Side-chain requirements of a nanobody interface with the methyltransferase UbiE

A protein surface that combines exposed backbone, hydrophobic side chains and charged groups poses a mixed chemical problem: a binder must displace water from the nonpolar parts while compensating any polar group that it buries. The site considered here, on the ubiquinone/menaquinone biosynthesis C-methyltransferase UbiE, was such a surface, assembled from strands, a helix and a loop. Variants of a 123-residue nanobody were ranked against it. Every statement about binding below rests on computation, since neither the structures nor the outcomes were measured.

Target sequence: MQQHSTPASDSDASTTHFGFQSVPENEKARKVAEVFHSVASRYDVMNDLMSGGLHRAWKAFTIGRAAIRPGMKVLDIAGGTGDLAKAFARRAGATGEVWLTDINDSMLRVGRDRLTDAGLLLPTAVCDAERLPFPSGYFDRVSVAFGLRNMTHKDRALAEMTRVLKPGGKLLVLEFSRVAKPLAPVYDWYSFNILPWLGKKVAGDEASYRYLAESIRMHPDQDTLADMMRTAGLERVQYFNLTAGVVALHEGVRLG

Starting nanobody: EVQLLESGGGEVQPGGSLRLSCAASGFSVSTTVMSWYRQAPGKQREWVSTIFIKGTTFYAESVKGRFTISRDNAKNTLYLQMSSLRAEDTAVYYCAKFKVDGGIIILRPPEYWGQGTLVTVKP

Structure prediction before any mutation:
């Protein structure tokens, strides 16, 4: 584990966004954690409503692109409910090593319980993706699904994800992205009108789901994220639009 | 109750070696994540090395190749073998244990600290 000195206190006064609100950067992680505590126990129901049930197909595509083989070491960042970590662990087998990590312990508790119910005991840790507690060049695969949009310093997180990959290792980023222009008005209407209302009705928390809709809009588009991945040192960066760009899967390889 | 008792510090010449020990009680070193930290006078406490439950070890760049973390599960003791010591290695060295809650490892901050053992490197 590589831990740097104390977190950067010099940037505590700068601001970032939480949905459309501006908040101090040192508060963003706490506010994100509050959102996910609020919805952790109903996560799959809300994922189904938010995606029209497609999130399972998007995750299946990601698992295929990850190409996990027996014995691989895999890091699942912001792994939440454990869906991807479970699939990775089954493919990596008994000789593999799959870590489930998240900054939010409530999400990890849900994921831990689901994995235990499936007969899997994976190393599970609360950690900050901007300062991963793993050595350089350790993992064959690193995956972050539906978490990068919430990170304060996406460039730092991508650099850390790249650092912990072995040469030849692959980073997979599955995230909401820019939808095709003809569909954007309908998607925006759904995201800001229907989705928060459903969040109120199903999860009892309209504000958390409004944040989710807002954070998607503030996230970099497909080309911007690809450039950020290249800046982090990844090569052969490409992306796949899923559901007309509602979601994109980016992948990149650490060559050296 | 958890206790961490460091020993093995002392004075050593540059280029010398020391082995620090951290005797643990109240838990098994094999079931947790353990680390060494150090604090030089007037400076912030800094991470040195970590050993994970399955034995994987990690090192700060400043000590890589010179320090080795290990443990003896039968003695319930964590070790730090230090070699090629330099003046900048002078510090109080602390053993630390991370919290494990329901199988979830909490990697910040350490749950328990030892009292520390002083290492002085000088001619």
């Amino acid at each position: 584990m590589q831990q740097h000195s104390t977190p950067a206190s010099d940037s505590d006064a700068s601001t970032t966004h939480f949905g459309f609100q501006s908040v101090p950067e040192n508060e963003k992680a706490r506010k994100v954690a509050e959102v996910f505590h609020s919805v952790a126990s109903r996560y799959d129901v809300m994922n189904d409503l938010m995606s029209g049930g497609l999130h399972r197909a998007w995750k299946a595509f990601t698992i295929g692109r990850a190409a996990i083989r027996p014995g691989m070491k895999v890091l699942d960042i912001a792994g939440g409910t454990g869906d991807l970590a479970k699939a990775f662990a089954r493919r990596a087998g008994a000789t593999g090593e799959v870590w489930l990590t998240d900054i939010n312990d409530s999400m990890l508790r849900v994921g831990r319980d689901r994995l235990t119910d499936a007969g899997l005991l994976l190393p599970t840790a609360v950690c900050d993706a901007e300062r991963l507690p793993f050595p350089s060049g350790y993992f064959d695969r690193v995956s972050v699904a539906f978490g990068l949009r919430n990170m304060t310093h996406k460039d730092r997180a991508l650099a850390e994800m790249t650092r912990v990959l072995k040469p030849g290792g692959k980073l997979l980023v599955l995230e909401f992205s820019r939808v095709a222009k003809p569909l954007a008005p309908v998607y925006d209407w759904y995201s800001f009108n229907i989705l928060p209302w459903l969040g109120k009705k199903v999860a009892g928390d309209e504000a958390s789901y409004r944040y989710l809709a807002e954070s998607i809009r503030m996230h970099p588009d497909q080309d911007t994220l690809a450039d950020m991945m290249r800046t982090a040192g990844l090569e052969r960066v490409q992306y796949f639009n899923l559901t007309a760009g509602v979601v994109a899967l980016h992948e990149g390889v650490r060559l050296g | 109750e958890v206790q961490l008792l460091e020993s093995g510090g002392g004075e050593v010449q540059p280029g010398g070696s020391l082995r620090l020990s951290c005797a643990a009680s109240g838990f098994s070193v094999s079931t947790t994540v353990m680390s060494w930290y150090r604090q030089a006078p007037g400076k912030q406490r800094e991470w040195v090395s970590t050993i994970f439950i399955k034995g994987t070890t990690f090192y700060a760049e400043s000590v890589k190749g010179r320090f080795t973390i290990s443990r003896d599960n039968a003695k319930n003791t964590l070790y730090l073998q230090m070699s090629s010591l330099r003046a900048e290695d002078t510090a109080v060295y602390y053993c630390a244990k991370f919290k494990v809650d329901g199988g979830i490892i909490i990697l910040r901050p350490p749950e328990y600290w030892g009292q520390g053992t002083l290492v002085t490197v000088k001619p």

Residues were numbered sequentially along each chain, without an antibody numbering scheme. In the starting model, the nanobody's CDR3 loop ran alongside the target strand from Thr124 to Val126 and formed backbone hydrogen bonds with it. The same loop touched the target helix carrying Leu108, Arg109 and Arg112, while CDR2 met the target's Met1, Trp99 and Pro135. Each candidate carried a single edit to the best design so far, termed the template, and was compared with it.

1. The edit evaluated was R108V in CDR3, and the resulting candidate was predicted to bind more tightly than the starting design. Binder Arg108 had placed its positive charge near target Arg131, whereas valine rested against target Cys127 and Asp128. Relief of repulsion and the new packing may both have contributed. A contact between framework Trp47 and target Gln2 disappeared. The edit was carried into the template.

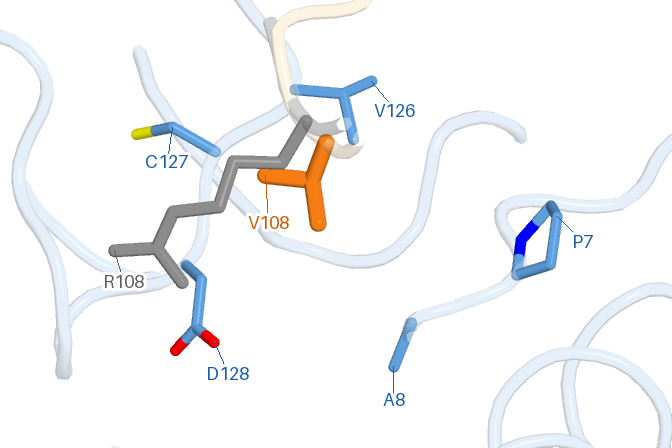
R108V near target Val126, Cys127 and Asp128, with the old binder laid onto the new pose, the old side chain in gray, the new one in orange and target residues in blue. These views use one predicted model apiece and draw its polar contacts as dashes; only those that persist from model to model count as bonds in the text.

2. When I104L was tried in CDR3, modelled binding dropped. Binder Ile104 had lain against target Leu108, Arg109, Arg112 and Thr124. Leucine gave up Arg112 but additionally reached Asp105, Ala125 and Val126, so touching more residues did not make a better interface. The β-branched shape of isoleucine may have suited the space between helix and strand, and it was retained.

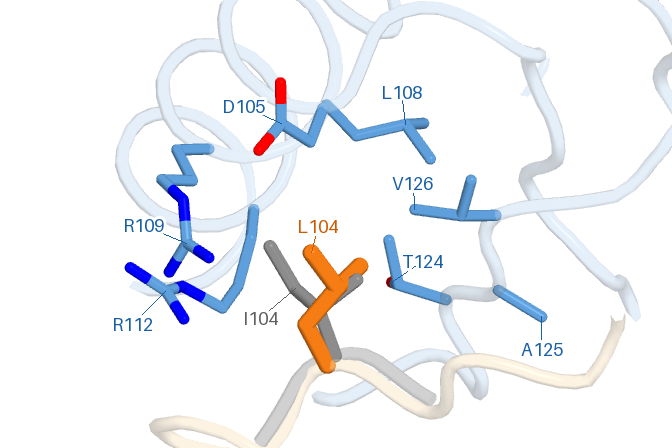
I104L among target Asp105, Leu108, Arg109, Arg112 and Thr124 to Val126.

3. The CDR3 edit V108I was expected to leave the stability of the complex about the same. Isoleucine preserved valine's contacts with target Cys127 and Asp128 and also touched Val126. The position apparently had room for the extra carbon without profiting from it, and the template kept valine.

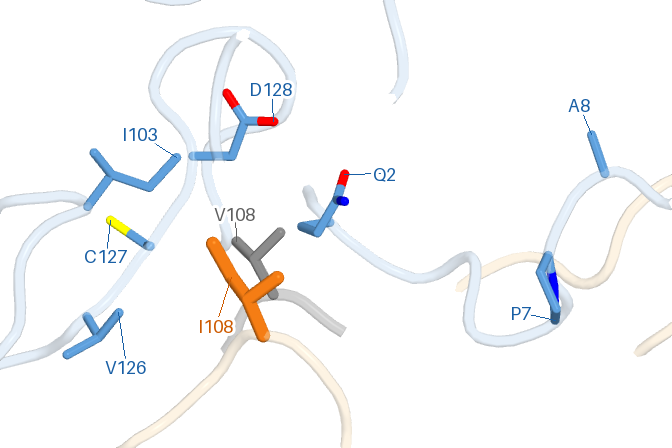
V108I with target Ile103, Val126, Cys127 and Asp128.

4. The edit was L107F in CDR3, and the binder's predicted hold on the target became tighter. Like leucine, phenylalanine contacted target Ala125 and Pro133 and made a backbone hydrogen bond with Val126, but it also reached Cys127. Elsewhere, binder Trp47, Ile104 and Ile105 gained contacts with target Pro135, Ala125 and Trp99, respectively. The flat ring probably filled the junction of strand and loop more completely, helping other side chains to settle. This candidate became the template.

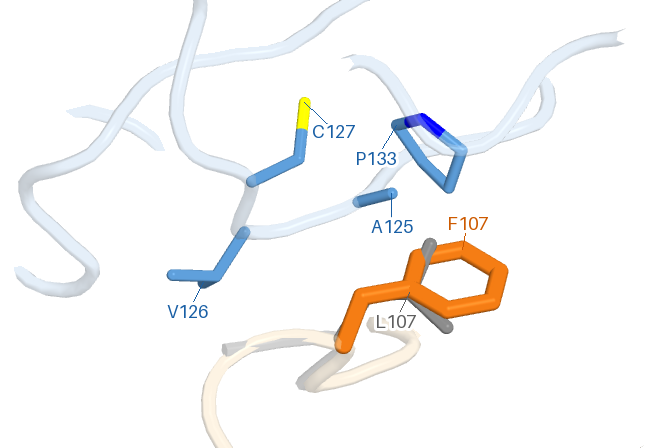
L107F beside target Ala125, Val126, Cys127 and Pro133.

5. The model suggested that F58I, in CDR2, left affinity far lower than before. Binder Phe58 had met Phe134, Pro135 and Tyr138 of the target loop, and isoleucine exchanged Tyr138 for Pro133. Binder Phe52 likewise traded target Trp99 for Pro133, while binder Trp47 lost target Pro135. Aromatic rings pack well against proline and one another, which may explain why a branched aliphatic group substituted so poorly. The edit was discarded.

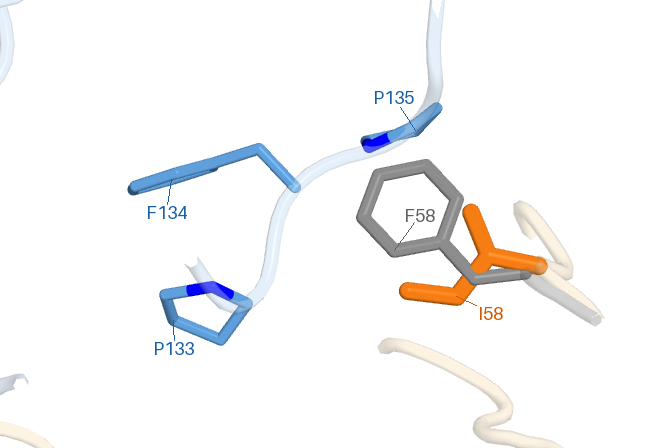
F58I with target Pro133, Phe134 and Pro135, the old binder superimposed on the new pose.

6. With I105V in CDR3 under evaluation, the candidate was predicted to be a far looser binder than the template. Valine maintained the backbone hydrogen bonds to target Thr124 and Val126 but lacked isoleucine's packing against Trp99 and Ala125. The nanobody moved on the target, and its Trp47 parted from target Pro135. Backbone pairing seemed insufficient without a side chain long enough to anchor it, so Ile105 stayed.

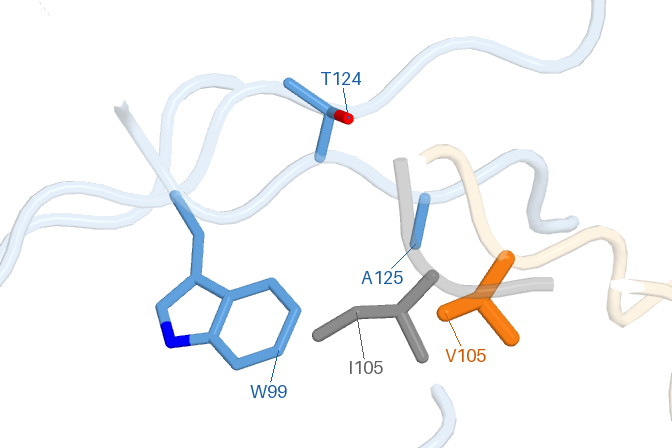
I105V next to target Trp99, Thr124 and Ala125.

7. F107W was tried in CDR3, and binding fell steeply according to the model. Tryptophan kept the backbone bond to target Val126 and the contacts with Cys127 and Pro133, but lost the one that phenylalanine had made with Ala125. The adjacent binder Val108 also came away from target Cys127. The indole was probably too bulky to sit as the smaller ring had, and the template was unchanged.

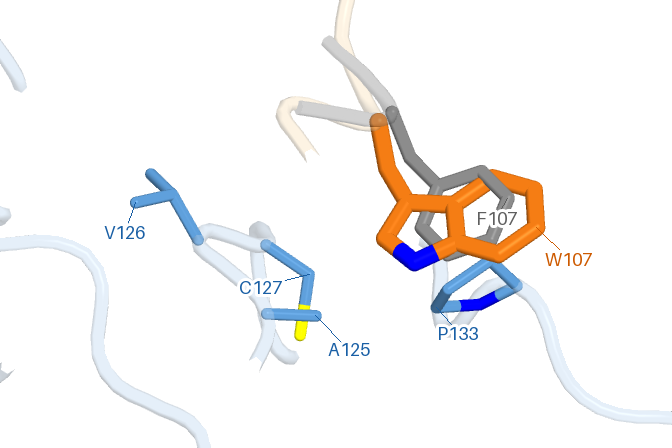
F107W with target Ala125, Val126, Cys127 and Pro133, the old binder overlaid on the new pose.

8. The CDR2 edit F52K was expected to weaken the complex greatly. Binder Phe52 had leaned on target Trp99, but the lysine variant could not be placed reliably, so its contacts were unknown. Exchanging a rigid nonpolar ring for a flexible charged chain plausibly removed useful packing and raised the cost of shedding water. Phe52 was kept.

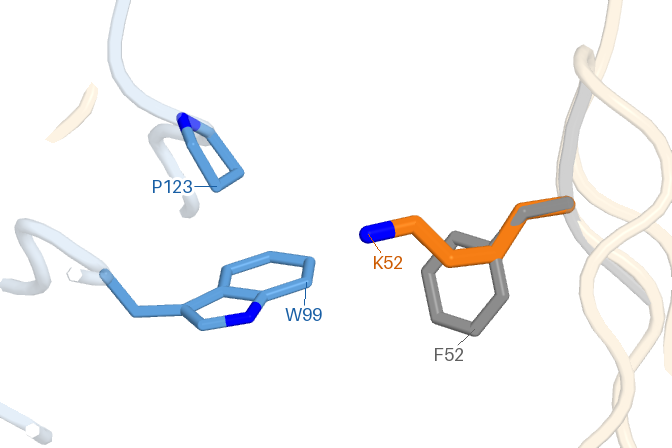
F52K near target Trp99 and Pro123, with the variant laid onto the template's pose.

9. The edit was I105F in CDR3, and the computed hold on the target became much looser. Isoleucine had fitted against target Trp99 and Ala125 while its backbone paired with the target strand. With phenylalanine, no trustworthy arrangement of the complex emerged. As both residues are hydrophobic, size or shape was the likelier cause, with the ring perhaps obstructing the pairing. The edit was not adopted.

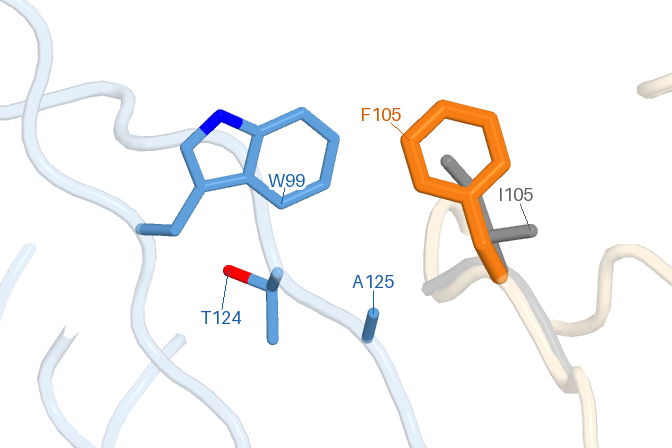
I105F alongside target Trp99, Thr124 and Ala125.

10. The model indicated that F58S, in CDR2, left affinity far below that of the template. Serine formed a hydrogen bond to the backbone of target Phe134 and still touched Pro135, but the ring's packing with Phe134 and Tyr138 was gone and the binder changed position. Together with F58I, this suggested that the loop favored a broad aromatic surface, for which a new polar bond did not compensate. Phe58 remained.

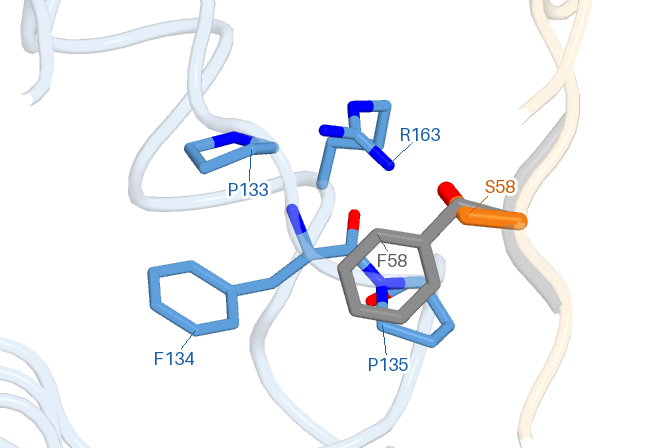
F58S with target Pro133, Phe134, Pro135 and Arg163, the old binder laid onto the new pose.

11. The edit evaluated was T32S in CDR1, and the candidate was predicted to bind more tightly than the template. Neither threonine nor serine made a persistent contact with the target, so the contacts did not explain the result. Removing a methyl group may have acted indirectly on the nanobody's own loops, although this was conjecture. Ser32 joined Phe107 and Val108 in the template.

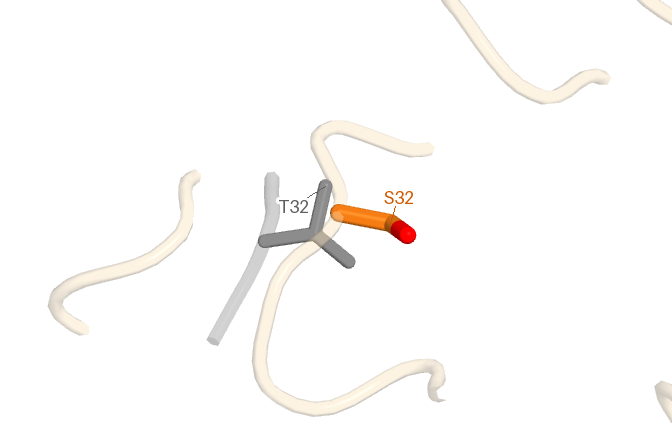
T32S in the binder, with no target residue near enough to be drawn.

12. When F107L was tried in CDR3, modelled binding dropped sharply. Returning to leucine preserved the backbone bond to target Val126 and the packing with Ala125 and Pro133, but forfeited Cys127. Binder Trp47 lost target Pro135, and target Ala125 passed from binder Ile104 to Ile105. This supported the inference that leucine underfilled the space, and Phe107 was retained.

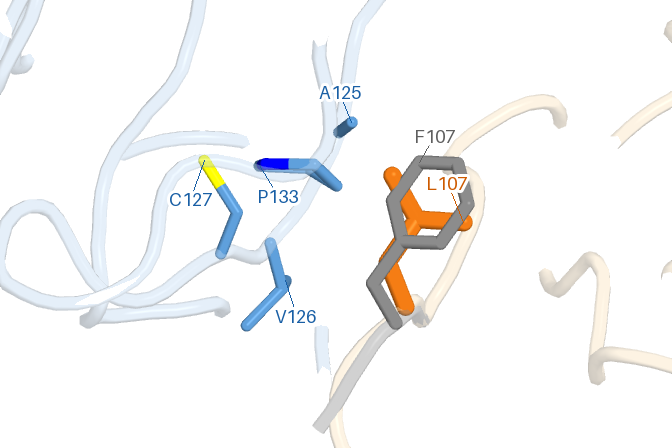
F107L among target Ala125, Val126, Cys127 and Pro133.

13. The CDR3 edit I105W was expected to weaken the complex severely. In the template, binder Ile105 touched target Trp99 and paired through its backbone with Thr124 and Val126, whereas tryptophan yielded no dependable binding geometry. With valine apparently too short and both aromatic residues perhaps too large, the position seemed to tolerate only a narrow range of shapes. The template kept isoleucine.

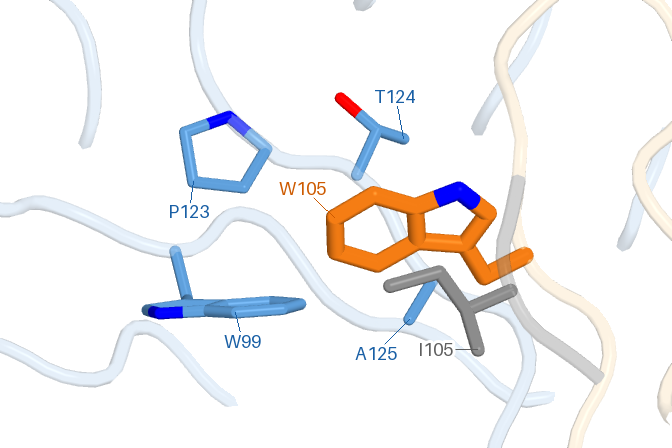
I105W with target Trp99, Pro123, Thr124 and Ala125.

14. The edit was V108R in CDR3, and the predicted hold on the target became far looser. Valine's packing against target Cys127 and Asp128 gave way to glancing contacts with Ile103 and Val126. As the binder shifted, its Trp47 left target Phe134 and picked up Met1, while its Ile105 gained target Ala125. A long cationic chain again appeared unsuitable, although this time the contacts pointed to lost packing more than to repulsion. Val108 stayed.

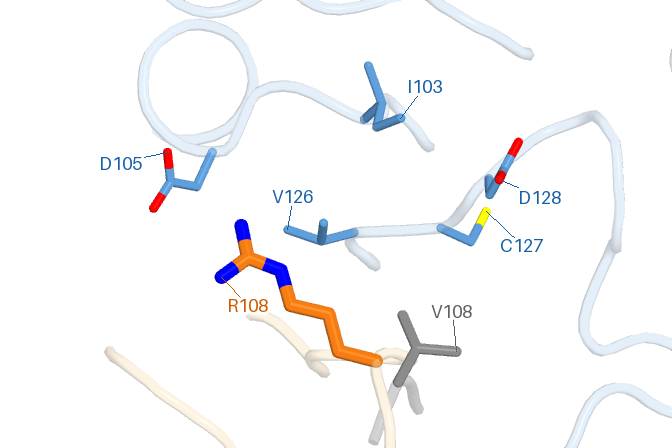
V108R near target Ile103, Asp105, Val126, Cys127 and Asp128.

15. The model suggested that F52R, in CDR2, left affinity much lower than before. Binder Phe52 had contacted target Trp99, and the arginine variant had no credible placement from which to read new contacts. Although cations can interact favorably with tryptophan, neither arginine nor lysine replaced the ring here, which implied a preference for nonpolar packing. The edit was set aside.

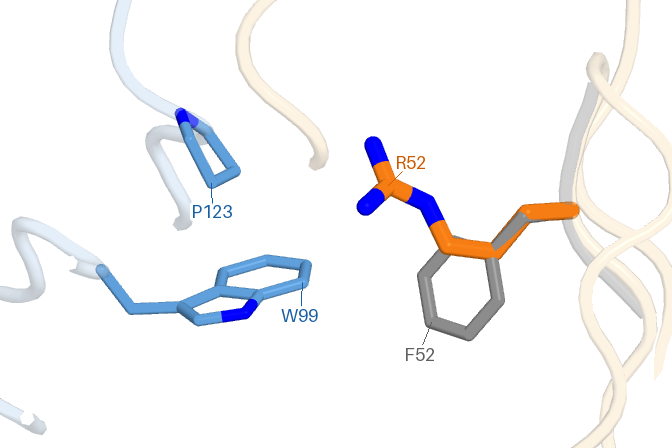
F52R beside target Trp99 and Pro123, with the variant superimposed on the template's pose.

The best design overall combined T32S, L107F and R108V. It ranked far above the starting nanobody in predicted binding, and its interface was modelled with confidence.

Final nanobody: EVQLLESGGGEVQPGGSLRLSCAASGFSVSTSVMSWYRQAPGKQREWVSTIFIKGTTFYAESVKGRFTISRDNAKNTLYLQMSSLRAEDTAVYYCAKFKVDGGIIIFVPPEYWGQGTLVTVKP

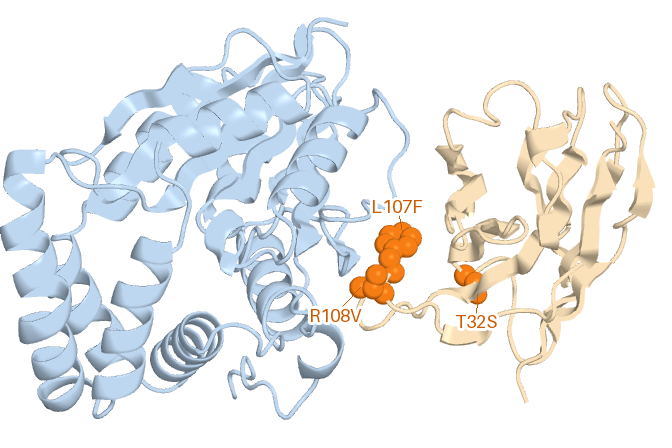
The whole final complex, with the target in pale blue, the binder in pale orange and the side chains that differ from the start as orange spheres.

The predictions favored a binder whose CDR3 paired its backbone with target Thr124 and Val126 and surrounded that pairing with closely fitted hydrophobic side chains. These were isoleucine at binder position 104 against the helix, isoleucine at 105 against Trp99, phenylalanine at 107 across Ala125, Cys127 and Pro133, and valine or isoleucine at 108 beside Cys127 and Asp128. In CDR2, phenylalanine was preferred both at 52, facing target Trp99, and at 58, facing target Phe134, Pro135 and Tyr138. Serine was favored over threonine at binder position 32 for reasons that remained unclear.

Other contacts in the final model were not tested by any edit. Binder Trp47 lay against target Phe134 and Pro135, and binder Ile106 against target Val126. Target Arg109 formed a salt bridge with binder Asp101, while target Arg112 and Arg131 made backbone-mediated hydrogen bonds with binder Gly102 and Arg45, respectively.

The predictions disfavored positive charge at binder positions 52 and 108, loss of the ring at 58, leucine at 104, and either smaller or larger side chains at 105 and 107. Hydrophobicity alone was not enough at this site: the preferred side chains appeared also to match the size and shape of the surface they covered.